Q: The target is a tRNA pseudouridine synthase from Flavobacteriaceae, possibly just one domain of it.

Its sequence is: MACPEEVDLNHRLKTNKLRYFIELSYNGKNYHGWQIQPNAISIQEVLEQVLTTLLRTRIGVVGAGRTDAGVHATQIFAHFDSENSLDEKEFVYKLNSILPKTIVVANVSSV

The starting binder, an antibody Fv, is: VH: EVKLLESGGGLVQPGGSQKLSCAASGFDFHLLFMSWVRQAPGKGLEWIGEIDPNGTLTNYTPSLKDKFIISRDNAKNTLYLQMSKVRSEDTALYYCARTGRYGLAYWGQGTTLTVSS VL: DIVMTQAAFSNPVTLGTSASISCRSSKSLVDFKGKTYLYWYLQKPGQSPQLLIYQNSNRFSGVPDRFSSSGSGTDFTLRISRVEAEDVGVYYCAQDLYLPYTFGGGTKLEIK

Predicted structure:
């Protein structure tokens, strides 16, 4: 149950800004790269919207690196900033429940 | 060529139920959040809510939360808005829109719901 | 909820001159990284809304450069240089920094 709990989190705490790294992989067939393009769907657009929904405020994401993990998958490292601390394992679970099945988050970790 | 086409409007009696549809084409529907927005006659735009790509999570404008249910069928590239116990103030033009970093960049033509006895 | 406030009518303008449409938000639309999440939409008579400006400073694809947006924090202005007859309609500001997403009440552009 994400929505009511996310609203309650916004009212409870104000914390220092925290940077999180996120490690994800995706099947490139469905996407036109990382960067947001007006007429194409990108990983950045999808991830930003999922993060925004979960954190109930607009979240920008910055790519930090990319590797090709073989013919069928690409691995990406990115970071975002959050005003609230996250339970990293629970957040990975929430992300994967909402993201399209072609994107998998392996890890979220604080810096 | 992103296309969104709403349907299912029409005349409904107060207290009734209605389900609106939005057929999507020209993009990979299953990858994106989708929104519903309404516009009462002569009034402005009101965001109703959104649904995630998998249909796992919905968000609504709080005052509308108990009146509307957003769902999707990715096999049919279709977004839905289920309305219950409609009142005259629910008379409006209902739009579906693609939700993204650019805001609501792509809109359908809308379908009109008229609530009248 | 973030309240977006607009006057219902602009000052009437003569074709070929400039128009300005104001929008005020009840809370800053600037995130902690300095990005502004303010959007402008135009709804021409009988049409669906169309996106003009995203994130305050960017014109959406196909939007003429006579449209621009300025301001920061809570006060924003859409400026239309060389107003044309096809610019007639209702202009909405909107925000997507916080859920729920909200629109202003709309400002109707009037031609003298």
């Amino acid at each position: 149950m994400a929505c009511p709990e996310e609203v309650d989190l916004n009212h409870r705490l104000k914390t220092n800004k925290l940077r999180y790294f996120i490690e994800l992989s995706y099947n490139g067939k469905n996407y036109h790269g990382w960067q947001i393009q007006p007429n194409a769907i990108s990983i950045q657009e999808v991830l930003e919207q999922v993060l925004t929904t979960l954190l109930r405020t607009r979240i920008g994401v910055v790519g930090a690196g990319r590797t090709d993990a073989g013919v069928h998958a690409t691995q990406i490292f990115a970071h975002f900033d959050s005003e609230n601390s996250l339970d990293e394992k629970e957040f990975v679970y929430k992300l994967n429940s909402i993201l399209p099945k072609t994107i998998v988050v392996a890890n979220v970790s604080s810096v | 060529e992103v296309k969104l086409l709403e349907s299912g409007g029409g005349l409904v009696q107060p207290g009734g139920s209605q389900k609106l549809s939005c057929a999507a084409s020209g993009f990979d529907f299953h990858l994106l959040f989708m929104s519903w927005v309404r516009q009462a006659p002569g009034k402005g735009l009101e965001w109703i809510g959104e649904i995630d790509p998998n249909g796992t999570l919905t968000n609504y404008t709080p005052s509308l939360k108990d009146k509307f249910i957003i769902s999707r069928d990715n096999a049919k590239n279709t977004l839905y808005l289920q309305m219950s116990k409609v009142r005259s103030e629910d008379t409006a033009l209902y739009y579906c829109a693609r939700t993204g970093r650019y805001g609501l960049a792509y809109w359908g033509q809308g379908t009109t719901l008229t609530v009248s006895s | 909820d973030i309240v977006m406030t607009q006057a219902a009518f602009s000052n009437p303008v003569t074709l070929g001159t400039s128009a300005s449409i104001s929008c005020r938000s009840s809370k800053s639309l600037v995130d902690f990284k300095g990005k502004t999440y303010l959007y402008w939409y135009l709804q021409k008579p009988g049409q669906s809304p169309q996106l003009l400006i995203y994130q305050n400073s960017n014109r959406f694809s196909g939007v003429p450069d006579r449209f621009s947006s300025s301001g920061s924090g809570t006060d924003f202005t859409l400026r239309i240089s060389r107003v044309e007859a096809e610019d007639v309609g209702v202009y909405y500001c909107a925000q997507d920094l916080y859920l729920p997403y909200t629109f202003g009440g709309g400002t109707k552009l009037e031609i003298k």

Which part of the target matters here?

A: The modelled site spans helical stretches around target residues 45 to 54 and 96 to 98, plus nearby loops and strands. Numbering runs sequentially along each chain and follows no antibody scheme. All structures and binding effects here, however plausible, are computed rather than measured.

Q: Each round is compared with the best design so far, the reference. How does T to I at heavy position 58 rate: helpful, harmful or neutral?

A: Harmful to predicted binding. This CDR-H2 mutation replaces a hydroxyl with a larger nonpolar group. Neither the starting design nor the mutant has a reliable placement on the target, so contacts cannot explain the loss.

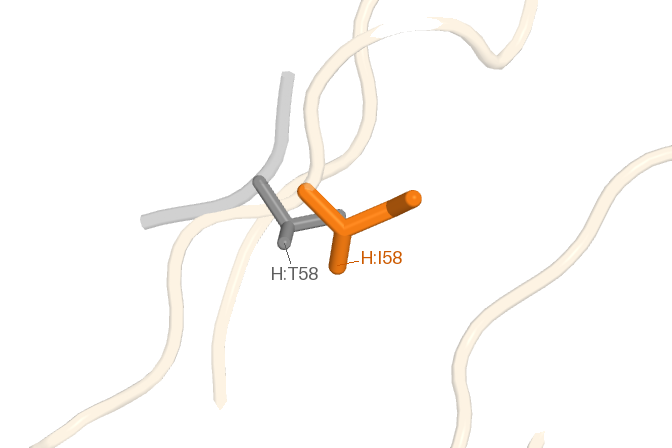
T to I at heavy position 58, with the old side chain gray and the new one orange; target residues, blue in close-ups, are too distant to appear. Only one of the repeated predictions is pictured each time, with dashes for its possible hydrogen bonds; some don't hold up in repeat predictions, and the text doesn't count them.

Q: Is the binder worse than the reference after L to I at light position 97?

A: No, it is predicted to bind about the same, and the reference stays. The two side chains match in size and are both hydrophobic, which may make them interchangeable here in CDR-L3, though both poses are uncertain.

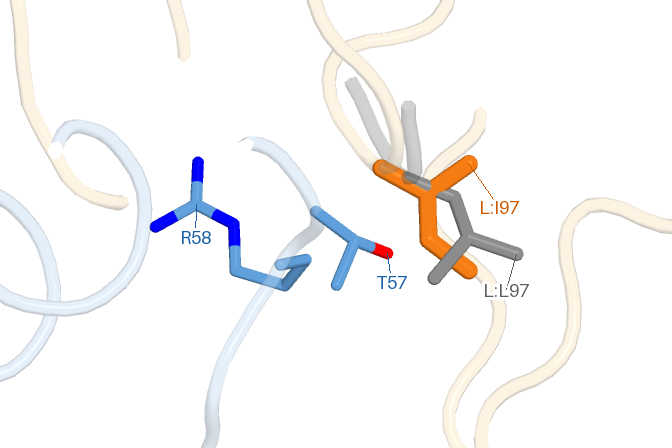
L to I at light position 97, with target T57 and R58.

Q: Can you tell me whether R to G at heavy position 98 makes a weaker binder?

A: Yes, a weaker one is predicted. Glycine removes a long, charged side chain at the base of CDR-H3 and might loosen the loop, but there is no dependable pose to check that against.

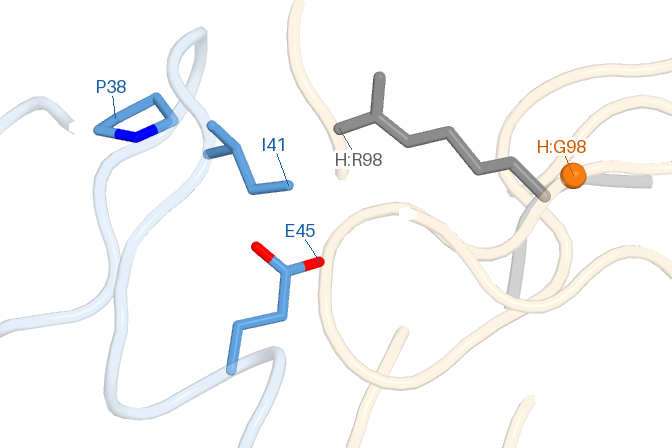
R to G at heavy position 98, with target P38, I41 and E45.

Q: Does L to T at heavy position 31 help, hurt or make no difference?

A: It hurts predicted binding. This CDR-H1 side chain becomes smaller and more polar. The docking remains unresolved, so no particular contact can be blamed.

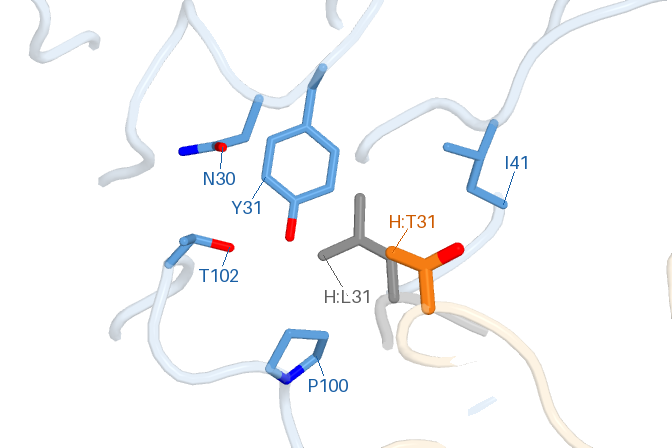
L to T at heavy position 31, with target N30, Y31 and P100.

Q: Is binding worse than the reference's after F to M at heavy position 33?

A: Yes, modelled binding is worse. Methionine keeps this CDR-H1 position hydrophobic but trades a flat ring for a flexible chain. Shape may matter, although neither design gives trustworthy contacts.

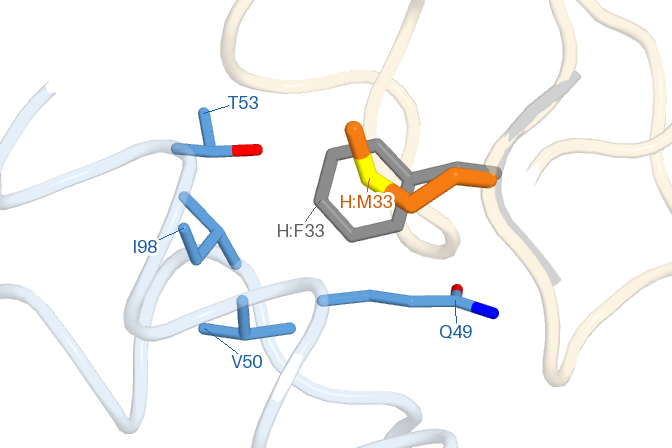
F to M at heavy position 33, with target Q49, V50, T53 and I98.

Q: I wonder whether F to W at heavy position 33 weakens the binder.

A: Yes, it is expected to be weaker. Tryptophan is also aromatic but bulkier, which suggests that a ring alone is not enough. Where this mutant sits on the target is uncertain.

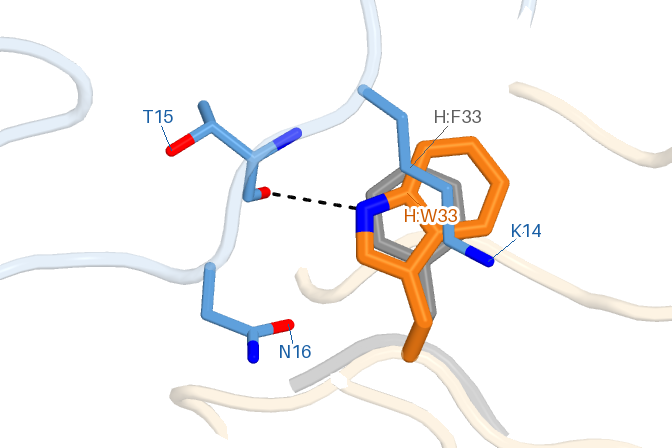
F to W at heavy position 33, with the old binder laid onto the new pose beside target K14, T15 and N16.

Q: Rate L to G at heavy position 31: helps, hurts or neutral?

A: It hurts, by prediction. Like threonine, glycine takes away leucine's hydrophobic bulk. That could be the shared cause, but without a settled pose it is only an inference.

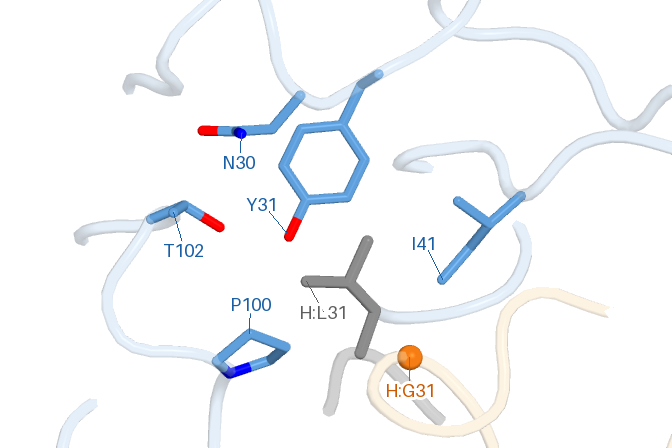
L to G at heavy position 31, with target N30, Y31 and P100.

Q: Does Y to V at heavy position 102 leave a worse binder than the reference?

A: Yes, computed binding is worse, so the starting design is still the reference. CDR-H3 gives up an aromatic ring and its hydroxyl for a short, branched side chain. No reliable contacts show why that matters.

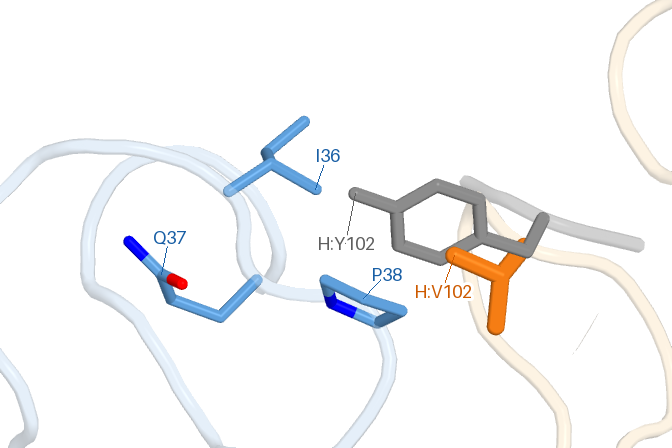
Y to V at heavy position 102, with target I36, Q37 and P38.

Q: Would R to Y at heavy position 101 make the binder weaker?

A: Not weaker; it is predicted to be far stronger, and it becomes the reference. With arginine there is no convincing pose, and with tyrosine one emerges. Heavy Y101, in CDR-H3, rests against target I36 and E45, while its backbone hydrogen-bonds to target E45 and R58. A neutral ring plausibly suits the nonpolar surface of target I36 and avoids putting a positive charge near target R58.

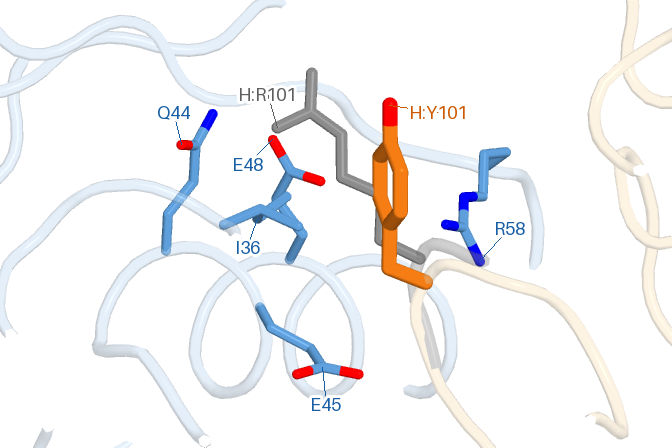
R to Y at heavy position 101, with target I36, E45 and R58.

Q: How does a round pairing D to P at heavy position 28 with Y to K at light position 98 rate?

A: It helps predicted binding, and both mutations enter the reference. In CDR-H1, heavy D28 only grazes target N30 and I41, whereas proline settles against that isoleucine, a fitting partner for its nonpolar ring. In CDR-L3, light K98 keeps tyrosine's packing against target T57, adds a hydrogen bond to it and forms a salt bridge with target E83.

Elsewhere, heavy Y102 gains a hydrogen bond to the backbone of target Q37 and heavy Y106 gains one to target N39, while heavy Y101 loses its bond to target R58. The mutations arrive together, so neither can take the credit alone.

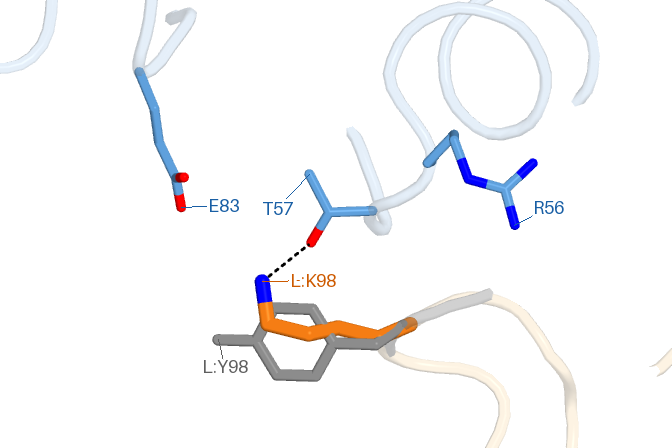
Y to K at light position 98, with target R56, T57 and E83.

Q: Is the binder worse than this reference after D to K at heavy position 52?

A: Yes, it is predicted to bind far worse. Heavy D52, in CDR-H2, lies against target I98, and with lysine the binder no longer has a reliable pose. The longer side chain, the reversed charge or both may disturb the loop's fit.

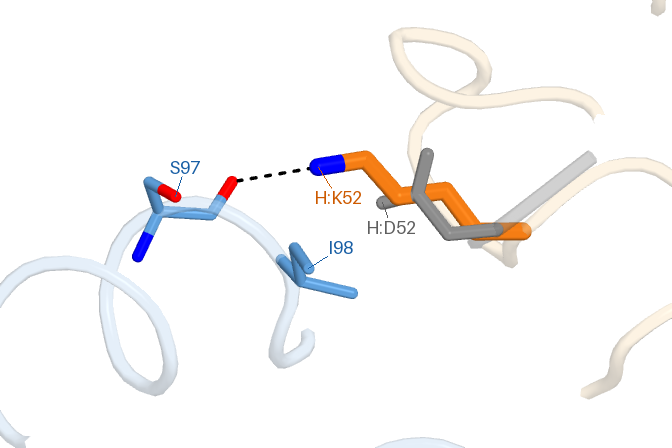
D to K at heavy position 52, with target S97 and I98.

Q: Can you say whether N to F at heavy position 54 weakens binding?

A: Yes, predicted binding is far weaker. Heavy N54, also in CDR-H2, hydrogen-bonds to the backbone of target S97, I98 and L99, where a helix runs into a loop. With phenylalanine the pose becomes uncertain, probably because a bulky ring cannot supply those bonds.

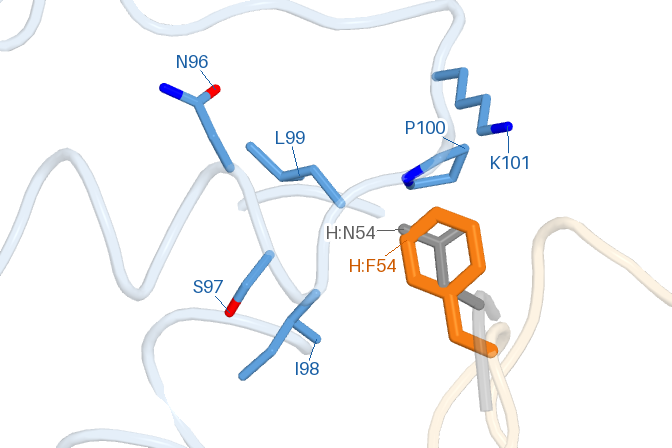
N to F at heavy position 54, with target residues N96 through K101.

Q: Take F to K at heavy position 33 together with Y to T at heavy position 106: helpful, harmful or neutral?

A: Harmful in the predictions, so neither is kept. Heavy F33 covers Q49, V50 and T53 on a target helix. Lysine replaces that packing with a hydrogen bond to target T53 and another, from its own backbone, to target Q49. In CDR-H3, heavy T106 loses tyrosine's bond to target N39 and finds no lasting contact.

Heavy N54 and L57 gain packing, and heavy N59 gains a bond to the backbone of target T53. However, hydrogen bonds vanish between heavy E50 and target T53, light K98 and target T57, and light Y101 and target Q49. Losing phenylalanine's fit would agree with the methionine and tryptophan rounds, but either mutation could be responsible.

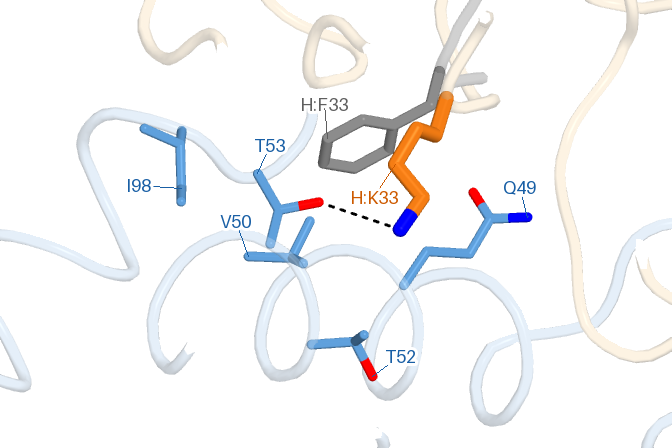
F to K at heavy position 33, with target Q49, V50 and T53.

Q: Does the binder fall below the reference after N to D at heavy position 54?

A: Yes, far below it in computed binding. Asparagine's hydrogen bonds to the target backbone give way to glancing contact with target S97 through K101. Heavy Y106 also loses its bond to target N39, though the backbone of light D96 gains one to target R58.

Aspartate is nearly the same size as asparagine, but it is charged and lacks the amide that can donate to backbone carbonyls. Taken with the phenylalanine result, this suggests the position needs a hydrogen-bond donor.

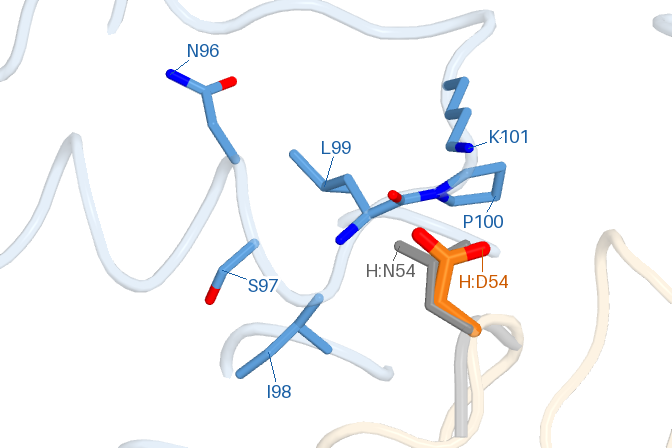
N to D at heavy position 54, with target residues N96 through K101.

Q: I wonder if Y to Q at light position 37 gives a weaker binder.

A: It is predicted to be stronger, in fact, and becomes the reference. This CDR-L1 residue lies against target R58 both before and after, so the contact changes are elsewhere. Light D31 now also meets target R58, and light F32 gains packing against target T57 and I59, while light K98 loses its salt bridge with target E83. The slimmer, more flexible glutamine may let its loop settle closer to the target.

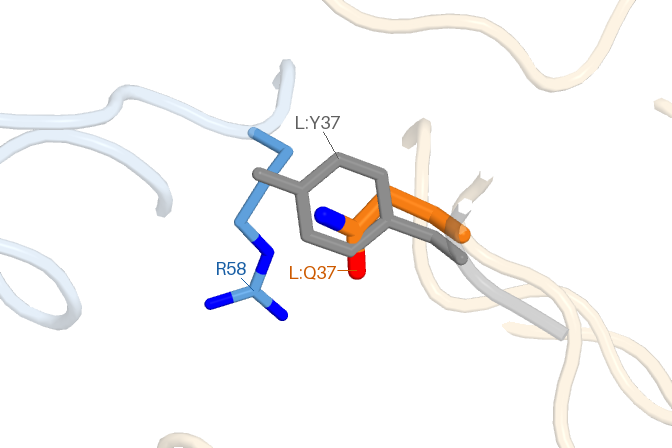
Y to Q at light position 37, with target R58.

Q: Does L to F at heavy position 31 help, hurt or change nothing?

A: It hurts modelled binding, so leucine stays. Leucine nestles against target N30, Y31 and P100; phenylalanine keeps those partners and adds target I41. The contacts therefore do not explain the loss. Since threonine and glycine also fare worse, albeit in the starting design, a medium-sized aliphatic side chain seems to fit best.

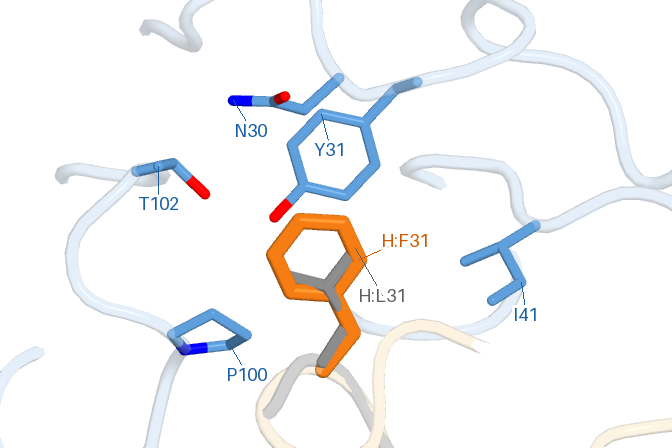
L to F at heavy position 31, with target N30, Y31, I41 and P100.

Q: Which design is best overall?

A: The one carrying D to P at heavy position 28, R to Y at heavy position 101, Y to Q at light position 37 and Y to K at light position 98. It is predicted to bind far better than the start, with moderate confidence in its modelled interface.

Its sequence is: VH: EVKLLESGGGLVQPGGSQKLSCAASGFPFHLLFMSWVRQAPGKGLEWIGEIDPNGTLTNYTPSLKDKFIISRDNAKNTLYLQMSKVRSEDTALYYCARTGYYGLAYWGQGTTLTVSS VL: DIVMTQAAFSNPVTLGTSASISCRSSKSLVDFKGKTQLYWYLQKPGQSPQLLIYQNSNRFSGVPDRFSSSGSGTDFTLRISRVEAEDVGVYYCAQDLKLPYTFGGGTKLEIK

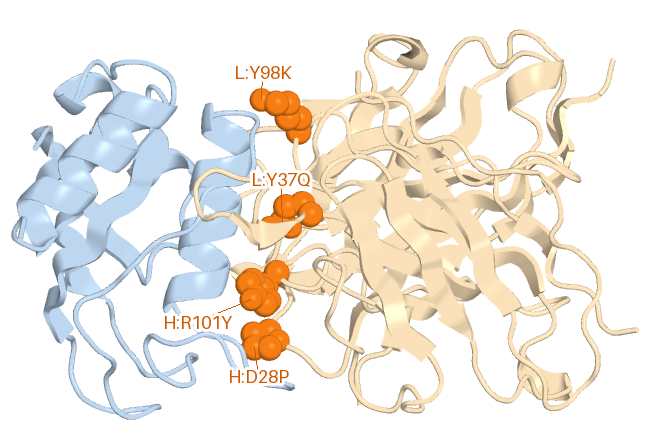
The whole final complex, with the target pale blue, the binder pale orange and side chains that differ from the start as orange spheres.

Q: What does this target want from a binder?

A: On the heavy chain, the predictions favor tyrosine at 101 against target I36 and E45, the source of the large gain, and a small, neutral donor, asparagine, at 54 facing the backbone of target S97 to L99. They also favor phenylalanine at heavy 33 on the target helix, leucine at heavy 31 by target Y31 and P100, aspartate at heavy 52 by target I98, and tyrosine at heavy 102 on target P38.

The light chain holds the target loop from R56 to G60, through backbone hydrogen bonds from CDR-L3 and packing from CDR-L1. There, glutamine is preferred to tyrosine at light 37. Lysine at light 98 and proline at heavy 28 are supported only as a pair, and the lysine's salt bridge is absent from the best design.

The predictions argue most strongly against lysine at heavy 52 and against aspartate or phenylalanine at heavy 54. They also disfavor shrinking or enlarging heavy L31, replacing heavy F33, and putting isoleucine at heavy 58, glycine at heavy 98 or valine at heavy 102. Matching side-chain shape and hydrogen-bonding role appears to count for more than simply touching more of the target.